Minibinder substitutions against a glycosyltransferase family 2 protein

The binder covered a surface of loops and short helices on a glycosyltransferase family 2 protein from the Terrabacteria group. Exposed tryptophans and aliphatic side chains made much of this surface hydrophobic, with a few charged residues among them. The binder was a three-helix miniprotein of 65 residues. All structures and binding effects described here, however plausible, were computed and not measured.

Target sequence: MSGLVSAVVCTYTLERWHDLLAAIKSLQQQTYCNLEIIVVVDHNPDLLDRLREHLAGSGVKVVENQAVKGLSGSKNCGIAAARGEIVAFLDDDAVAAPDWLERMVELYRDDSGVMAVGGQTLPLWVEKKPGWFADELQWVVGCTYGGHPEEKSSIRSVFGGNCSFRRSALEQVGEFLPNLGRIGNHMLTGEETEYCLRLRQCLPGSEILYCPAADNADPAA

Starting binder: MLSERERKFLEDFAKDRVEYLLERGFDPTEFFPKLEKSSRMTEDETIKMLLKLLLEELRRQFFRR

The two are predicted to dock like this:
């Protein structure tokens, strides 16, 4: 594996300016050096101009989502701009641990069948399982009620925006679908879950891994 | 209100999860009555739809055919 990683941050609002800058800085400070950083601005010309001025000379790519407005369109735009053999996504309000990418790359290097790596496998509900929801249903959503898996494990879907994909998988599966949104009171993040369903359908022998070391999103309040 | 795309996603998701459960050797006879109860008790329309889809897939993939 050549080792180039494309780290994509999708953003759309000046209201999170400081969080966005912290997210970008955390990527600039990664121990994994063979990295390109791509910031995708979603239909906000003022934010685009401000980012280009602020990041001038930094080597960070700033691109505009000129396709469907929204997170899926922005991710698709980032993938199209990416040159890395691994494409990683970081939320514009997350701070990546310094070894975040290094640990993901190790998983891809160790097994050519790994097509996606995710750090978060939260239960459908953030706090407590509803009383009417049978305990046995937790297997339905692929979560570890009461916490994250403690070790590297195979999972059926990544959740949230702190994940990565092998470029070859992205090329075979195609684009994220827009307008899937959240389904049922935060029970599912539709776009990543749907993508991983198609990934497994298109690439039946592929593996999607949860890695505790790749779970670097600090739940900011 | 679920869109057509969201409904299609839930259908595919329910099918995938039942296939997964059966591949892993779980015995749905223990869970089916609990799923039926949960589908009756929930007032959330989206969760109710998901639970009904799971029951239909269990009938298709395990209890019938």
């Amino acid at each position: 594996m050549s080792g180039l990683v494309s780290a994509v941050v999708c953003t759309y609002t000046l209201e999170r300016w400081h969080d966005l800058l912290a997210a970008i800085k955390s990527l600039q400070q990664q121990t994994y050096c063979n990295l390109e950083i791509i910031v995708v601005v979603d239909h906000n010309p003022d934010l685009l101009d401000r980012l280009r001025e602020h990041l001038a000379g930094s080597g960070v790519k700033v691109v505009e989502n000129q396709a469907v407005k929204g997170l899926s369109g922005s991710k698709n735009c980032g993938i199209a701009a990416a040159r890395g053999e691994i494409v990683a996504f970081l939320d514009d309000d997350a701070v990546a641990a310094p070894d975040w990418l290094e640990r993901m790359v190790e998983l891809y290097r160790d097994d050519s069948g790994v097509m996606a790596v995710g750090g978060q496998t939260l239960p459908l509900w953030v706090e407590k399982k509803p009383g009417w929801f049978a305990d046995e249903l937790q297997w339905v959503v692929g979560c570890t009620y009461g916490g994250h898996p403690e070790e590297k494990s195979s999972i059926r879907s990544v959740f949230g925006g702190n994940c990565s994909f092998r470029r070859s998988a992205l090329e075979q599966v195609g684009e994220f679908l827009p307008n899937l949104g959240r389904i049922g009171n935060h029970m599912l993040t539709g776009e990543e879950t749907e993508y991983c369903l198609r990934l497994r359908q298109c690439l039946p022998g592929s593996e999607i891994l949860y890695c505790p070391a790749a779970d670097n999103a600090d739940p900011a309040a | 209100m679920l869109s057509e795309r969201e409904r299609k996603f839930l259908e595919d998701f329910a099918k995938d999860r039942v296939e997964y459960l059966l591949e892993r050797g779980f015995d749905p006879t223990e869970f089916f009555p609990k799923l039926e109860k949960s589908s009756r008790m929930t007032e959330d329309e989206t969760i109710k739809m998901l639970l009904k889809l799971l029951l239909e897939e269990l009938r298709r993939q395990f209890f019938r055919r």

Each variant was built on, and compared with, the best design up to that point, called the reference. Residues numbered up to 65 belong to the binder, and those numbered above 100 to the target.

1. R17K/L51I. In binder helix 1, R17 lay against target W139 and V140 and hydrogen-bonded to the W139 backbone, close to the like charge of R156. L51, in helix 3, touched L137. The pair was predicted to be neutral and was not kept. K17 reached T144 instead, I51 had no lasting contact, and binder E6 and F9 left I183. Lysine preserved the positive charge, which may be why so little changed overall.

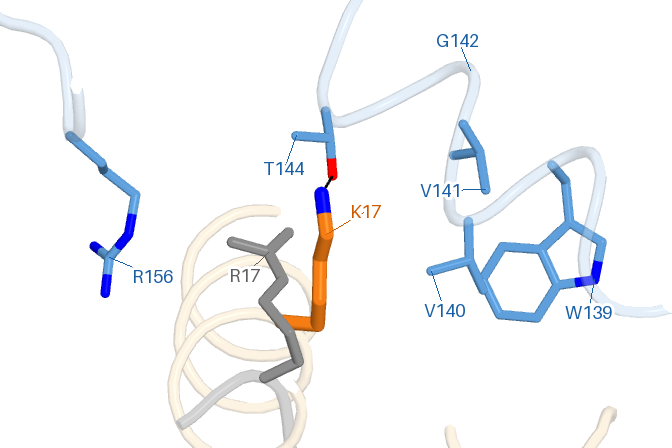
R17K near target W139, V140, T144 and R156, with the old side chain in gray, the new one in orange and target residues in blue. Here and below, any dashes link polar atoms that lie close in one sampled model; some don't hold up in repeat predictions, and the text doesn't count them.

2. D12N/K34S. D12, in helix 1, only grazed target L197, while K34, in helix 2, lay along E136 and formed a salt bridge with it. The variant scored below the reference and could not be placed reliably on the target. Serine may have been too short and polar to cover the surface beneath K34, although the lost charge at position 12 could also have mattered.

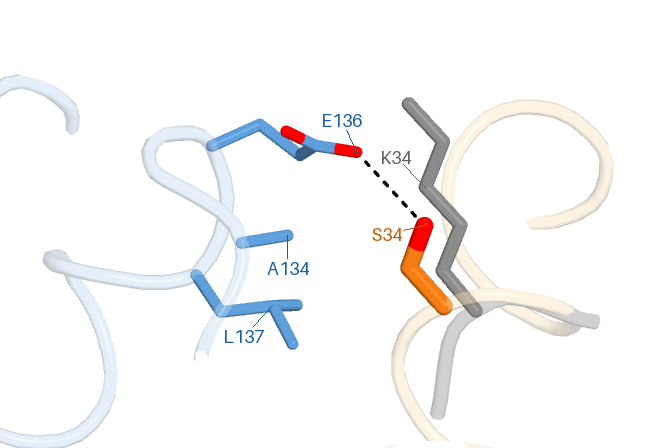
K34S beside target A134, E136 and L137.

3. E6D/K34Y. E6, in helix 1, rested on target I183, and K34 was paired with E136. Predicted affinity fell, and the binding mode became uncertain. Aspartate has less reach than glutamate, and a rigid ring may have fitted poorly where a flexible chain had lain, but the two effects could not be separated.

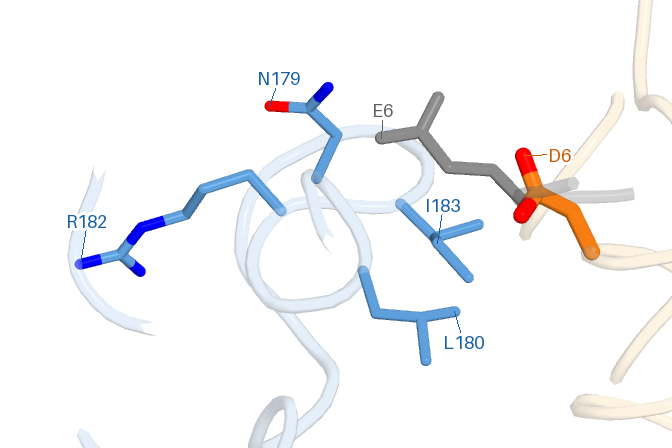
E6D near target L180, R182 and I183.

4. D12S/F13Q. Of these neighbours in helix 1, D12 brushed target L197 and F13 sat against T193. The modelled interface deteriorated, leaving no dependable placement. Putting a polar amide in place of an aromatic ring on a largely nonpolar patch was a plausible cause, though D12S may have contributed.

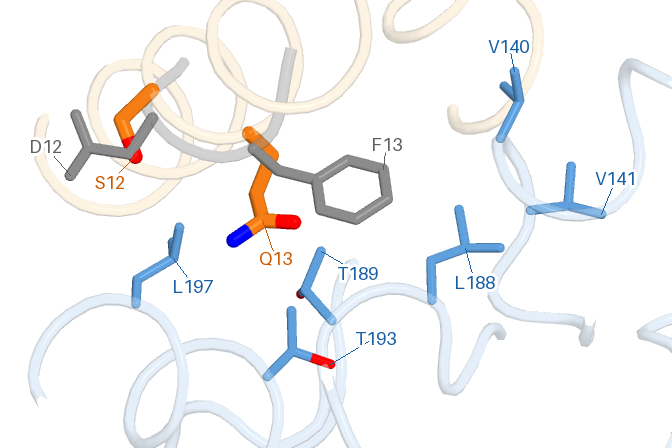
F13Q and D12S with target V140, L188, T193 and L197.

5. R17D/I47L. R17 contacted target W139 and V140 near the positive R156, and I47, in helix 3, touched W132. This variant scored above the reference and replaced it. D17 stayed against W139 and V140 and formed a salt bridge with R156, while L47 lightly met F133, V141 and G184. Binder F13, Y20 and M41 gained contacts with I183, W139 and W132, respectively. Relief of the repulsion with R156 was a likely benefit, but neither substitution was tested alone.

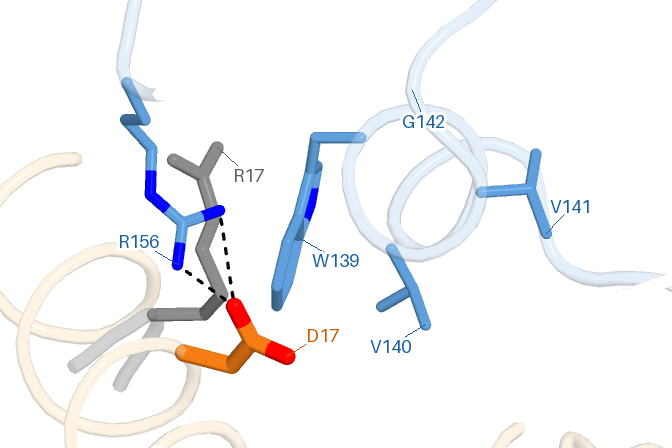
R17D beside target W139, V140 and R156.

6. F13I/L50K. F13 touched target I183 and T193, and L50, in helix 3, lay on V140. The combination was expected to reduce affinity, and the model settled on no clear arrangement. Lysine would have brought a charge against hydrophobic V140, and isoleucine may not have filled the space left by the ring.

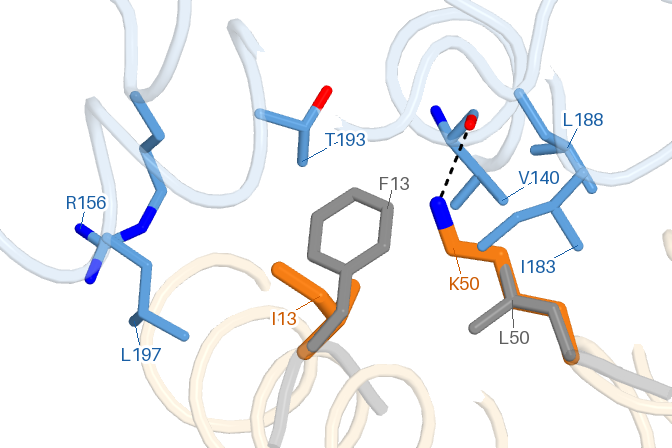
F13I and L50K among target V140, I183, L188 and T193.

7. R5Q/T46S. Near the start of helix 1, R5 lay across target L177 and L180 and hydrogen-bonded to the P178 backbone. T46, in helix 3, skimmed R182 and I183. Predicted affinity rose, and both substitutions were carried forward. Q5 preserved the arginine's contacts without its charge, while S46 and nearby binder D44 each gained a hydrogen bond to the G184 backbone. The smaller serine may have let this end of helix 3 settle against the target loop.

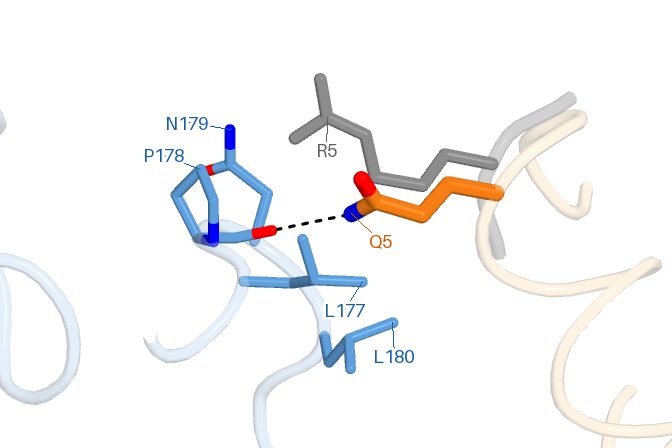
R5Q against target L177, P178 and L180.

8. D12E/F26L/K34L/L54V. D12 had marginal contact with target L197 and Q201, and F26, in the loop after helix 1, touched Y145. K34 lay on E136 and L137, salt-bridged to the former, and L54, in helix 3, covered W139 and V140. The modelled interface improved, and the variant became the reference. The longer E12 rested on L197 and hydrogen-bonded to Q201, L26 stayed on Y145, L34 met A134 and L137, and V54 retained only W139. No single substitution could be credited, but the E136 salt bridge was evidently dispensable here. Position 34 seemed to suit an aliphatic chain, which the earlier serine and tyrosine had not offered.

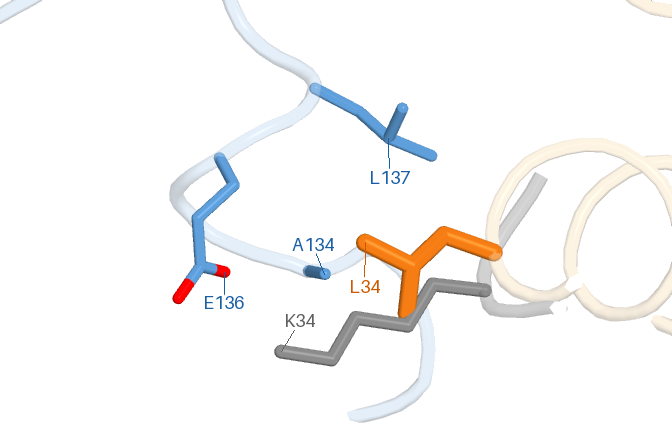
K34L beside target A134, E136 and L137.

9. K15A/L21A. Both sites were in helix 1, where K15 had no regular partner on the target and L21 touched W139. The variant scored level with the reference and was set aside. A15 remained free and A21 still reached W139. Binder L26 gained contact with W139 and R24 hydrogen-bonded to the Y145 backbone, perhaps offsetting the loss of the E12 bond to Q201 and the V54 contact with W139.

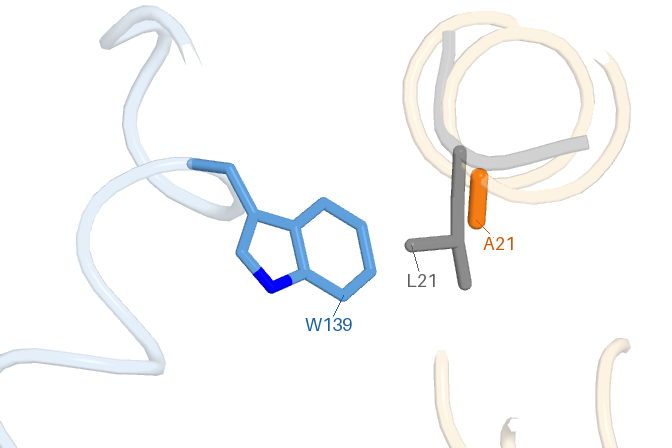
L21A next to target W139.

10. E6V/L34M. E6 now lay on target L180, and L34 on A134 and L137. Predicted affinity held steady, so the reference stayed. V6 kept the L180 contact and M34 added E136 to the leucine's partners, while binder F9 left L180 and E12 left L197. Both new side chains probably supplied much the same nonpolar surface as the old ones.

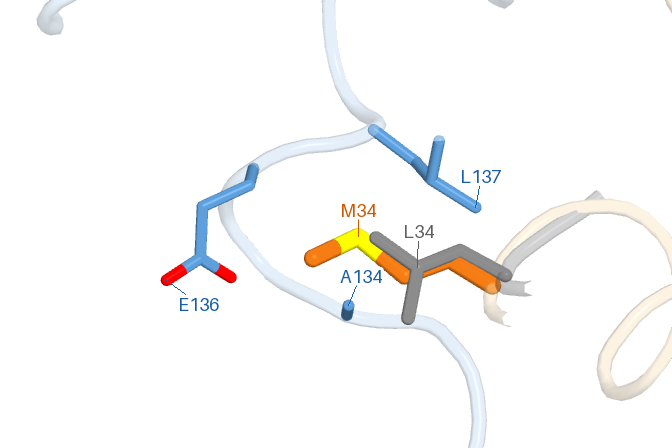
L34M with target A134, E136 and L137.

11. F9A/Y20Q/R24V/L50Y. In helix 1, F9 sat among target L180, I183, G190, T193 and E194. Y20 touched W139, Y145 and R156 and hydrogen-bonded to the Y145 backbone. R24 also met Y145, and L50 lay on V140 and I183. The variant scored far below the reference, with no trustworthy model of the complex. Removing two well-embedded aromatic rings probably cost much of the packing, although R24V and the bulkier Y50 could have shared the blame.

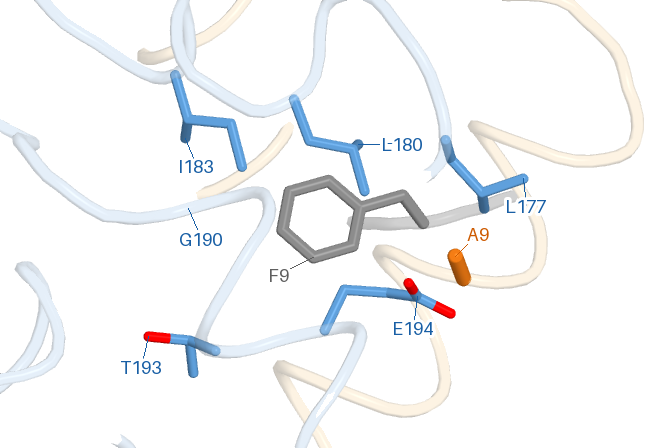
F9A among target L180, I183, G190, T193 and E194.

12. F9M/S38D. F9 occupied the same pocket between target L180 and E194, and S38, in helix 2, touched W132. The pair was predicted to be strongly deleterious. M9 reached only I183 and E194, and nearby binder Q5 lost L177 and its bond to the P178 backbone. D38 gained contacts with F133 and L137 and a hydrogen bond to the A134 backbone, but it also put a charge on a hydrophobic patch. Either that charge or the poorer filling of the pocket could have explained the drop.

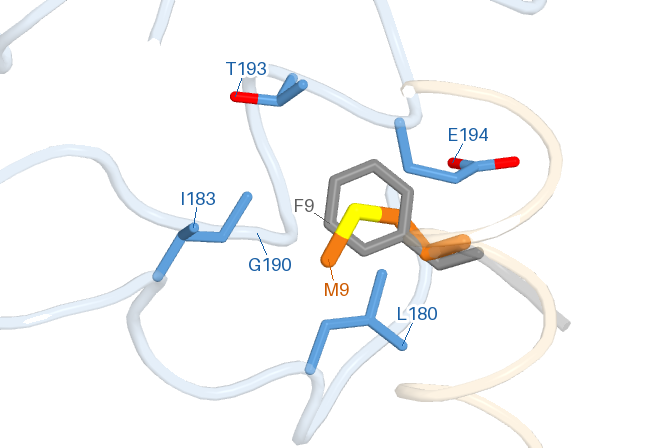
F9M with target L180, I183, G190, T193 and E194.

13. E6K/D17Q. E6 touched target L180, while D17 lay on W139 and V140 and formed the salt bridge with R156. No appreciable change in affinity was predicted, and the variant was not adopted. K6 stayed on L180 and hydrogen-bonded to its backbone. Q17 kept both nonpolar contacts and traded the salt bridge for a hydrogen bond to the W139 backbone. Avoiding a positive charge at position 17 may therefore have mattered more than supplying a negative one.

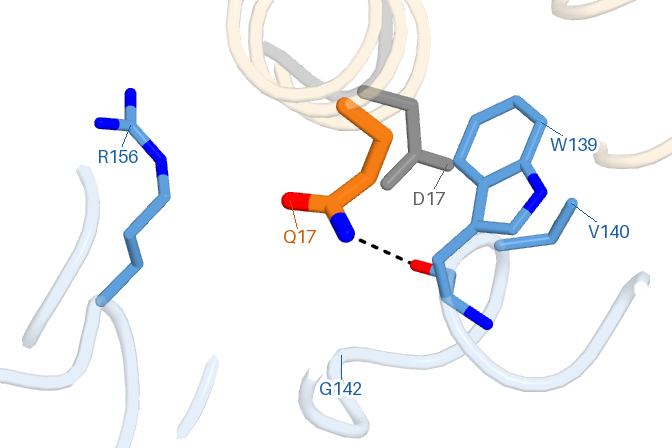
D17Q near target W139, V140 and R156.

14. L10Y/Y20L. L10, in helix 1, made only glancing contact with target I183. Y20 lay among W139, Y145 and R156, hydrogen-bonded to the Y145 backbone. Predicted affinity fell. Y10 met I183 more fully, but L20 retained only R156, and binder F31 lost Y145. Leucine has neither the ring nor the hydroxyl of tyrosine, which probably left this aromatic part of the target less well covered.

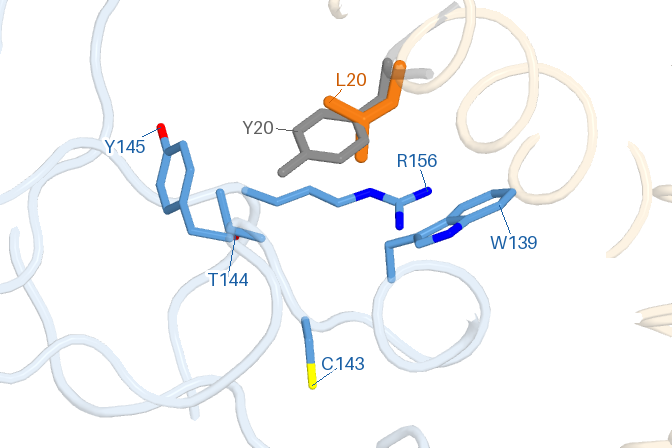
Y20L beside target W139, Y145 and R156.

15. E12R/L50T. E12 rested on target L197 and hydrogen-bonded to Q201, and L50 covered V140 and I183. The modelled interface deteriorated. R12 exchanged those partners for a salt bridge with E194, and T50 only skimmed V140 and L188. Binder Q5, E6 and F13 also lost hydrophobic contacts, though a few others formed. The new ion pair apparently did not make up for the lost interactions.

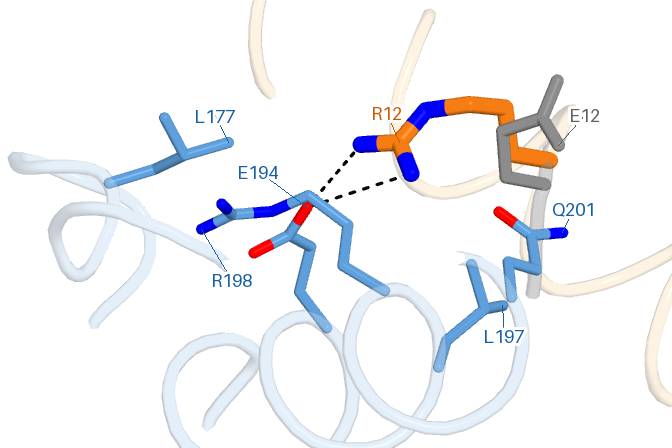
E12R near target E194, L197 and Q201.

16. E6L/Y20K/L34M/M41Q. E6 touched target L180, Y20 engaged W139, Y145 and R156, L34 met A134 and L137, and M41, in helix 2, lay on W132. The set was expected to reduce affinity sharply, and its position on the target was left unresolved. L34M had been tolerated before, as had a nonpolar residue at position 6. Suspicion thus fell on Y20K, which put a positive charge in place of the ring beside R156, and on the more polar Q41.

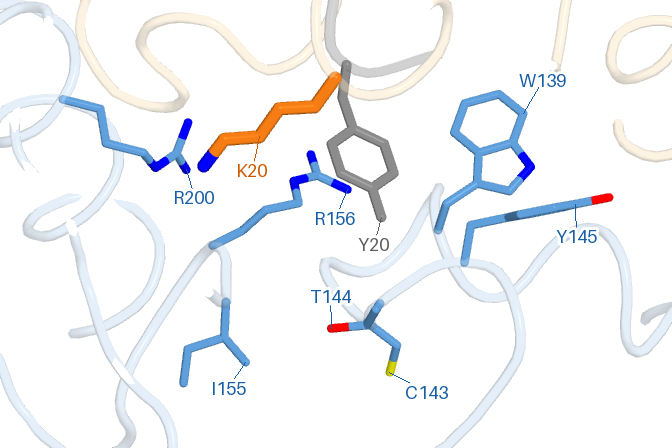
Y20K, with the variant laid onto the earlier design's pose, near target W139, Y145 and R156.

17. S38A/L58I. S38 touched target W132, whereas L58, in helix 3, made no persistent contact. The pair was predicted to be beneficial and became the reference. A38 stayed on W132, and I58 remained off the interface. Binder F9 and F13 shifted toward L197 and R156, giving up L180 and I183, respectively, and R24 hydrogen-bonded to the Y145 backbone. The contacts did not clearly explain the gain, though alanine favors helices and may have suited the tryptophan better than serine did.

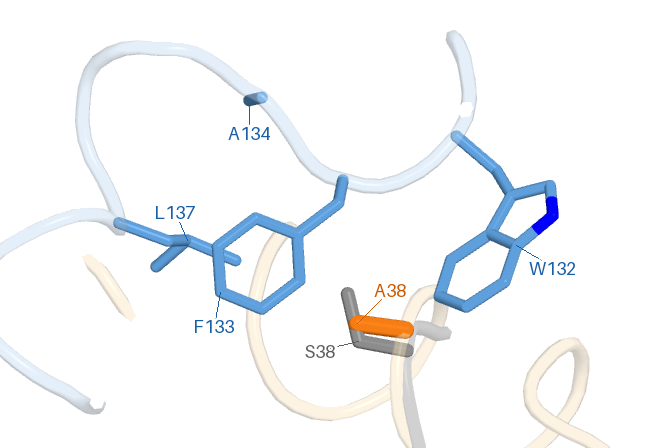
S38A beside target W132, F133, A134 and L137.

18. D16E/M41T/L47H/L50W. D16, in helix 1, formed salt bridges with target R156 and R200 and touched L197. M41 lay on W132, L47 on W132, F133 and M187, and L50 on V140. Predicted affinity fell steeply, and no convincing complex emerged. Polar residues at 41 and 47, crowding by tryptophan at 50 and altered salt-bridge geometry at 16 were all possible causes.

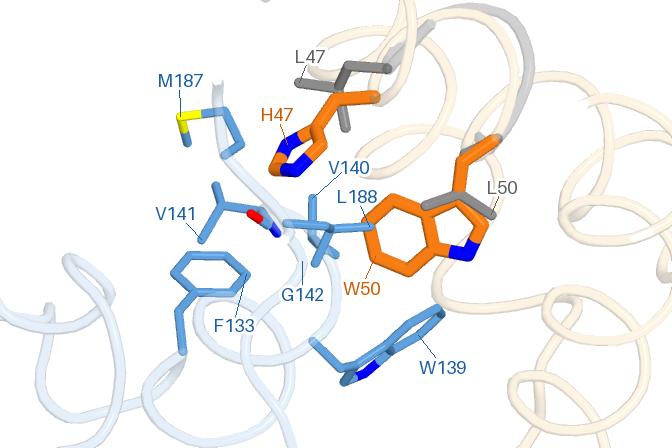
L47H and L50W among target F133, W139, V140 and M187.

The best design overall was variant 17, which carried R5Q/D12E/R17D/F26L/K34L/S38A/T46S/I47L/L54V/L58I. It scored far above the starting binder, and its interface was predicted with confidence.

Final binder: MLSEQERKFLEEFAKDDVEYLLERGLDPTEFFPLLEKASRMTEDESLKMLLKLVLEEIRRQFFRR

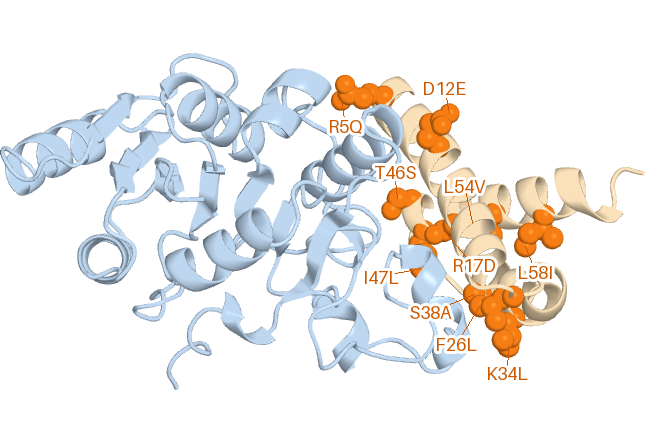
The final complex, with the target in pale blue, the binder in pale orange and side chains that differ from the start as orange spheres.

Taken together, the predictions favored aromatic side chains along binder helix 1: F9 against target I183, T193, E194 and L197, F13 against V141, G142, R156 and T193, and Y20 against W139, Y145 and R156. Every variant that replaced one of these scored below its reference, although each also carried other substitutions. Beside them, the favored pattern was D16 paired with target R156 and R200, an acidic or neutral polar residue at 17, and E12 reaching Q201.

On helices 2 and 3, the models favored a hydrophobic face over target W132, F133, L137, W139 and V140. It was formed by F31, leucine or methionine at 34, alanine at 38, methionine at 41 and leucines at 35, 47, 50 and 51. At the rim, Q5, R24, D44 and S46 hydrogen-bonded to the target backbone, while positions 6, 15 and 21 tolerated change. The predictions argued against removing the helix 1 rings, placing positive charge beside target R156, and putting charged, polar or oversized side chains on the hydrophobic face, particularly at position 50.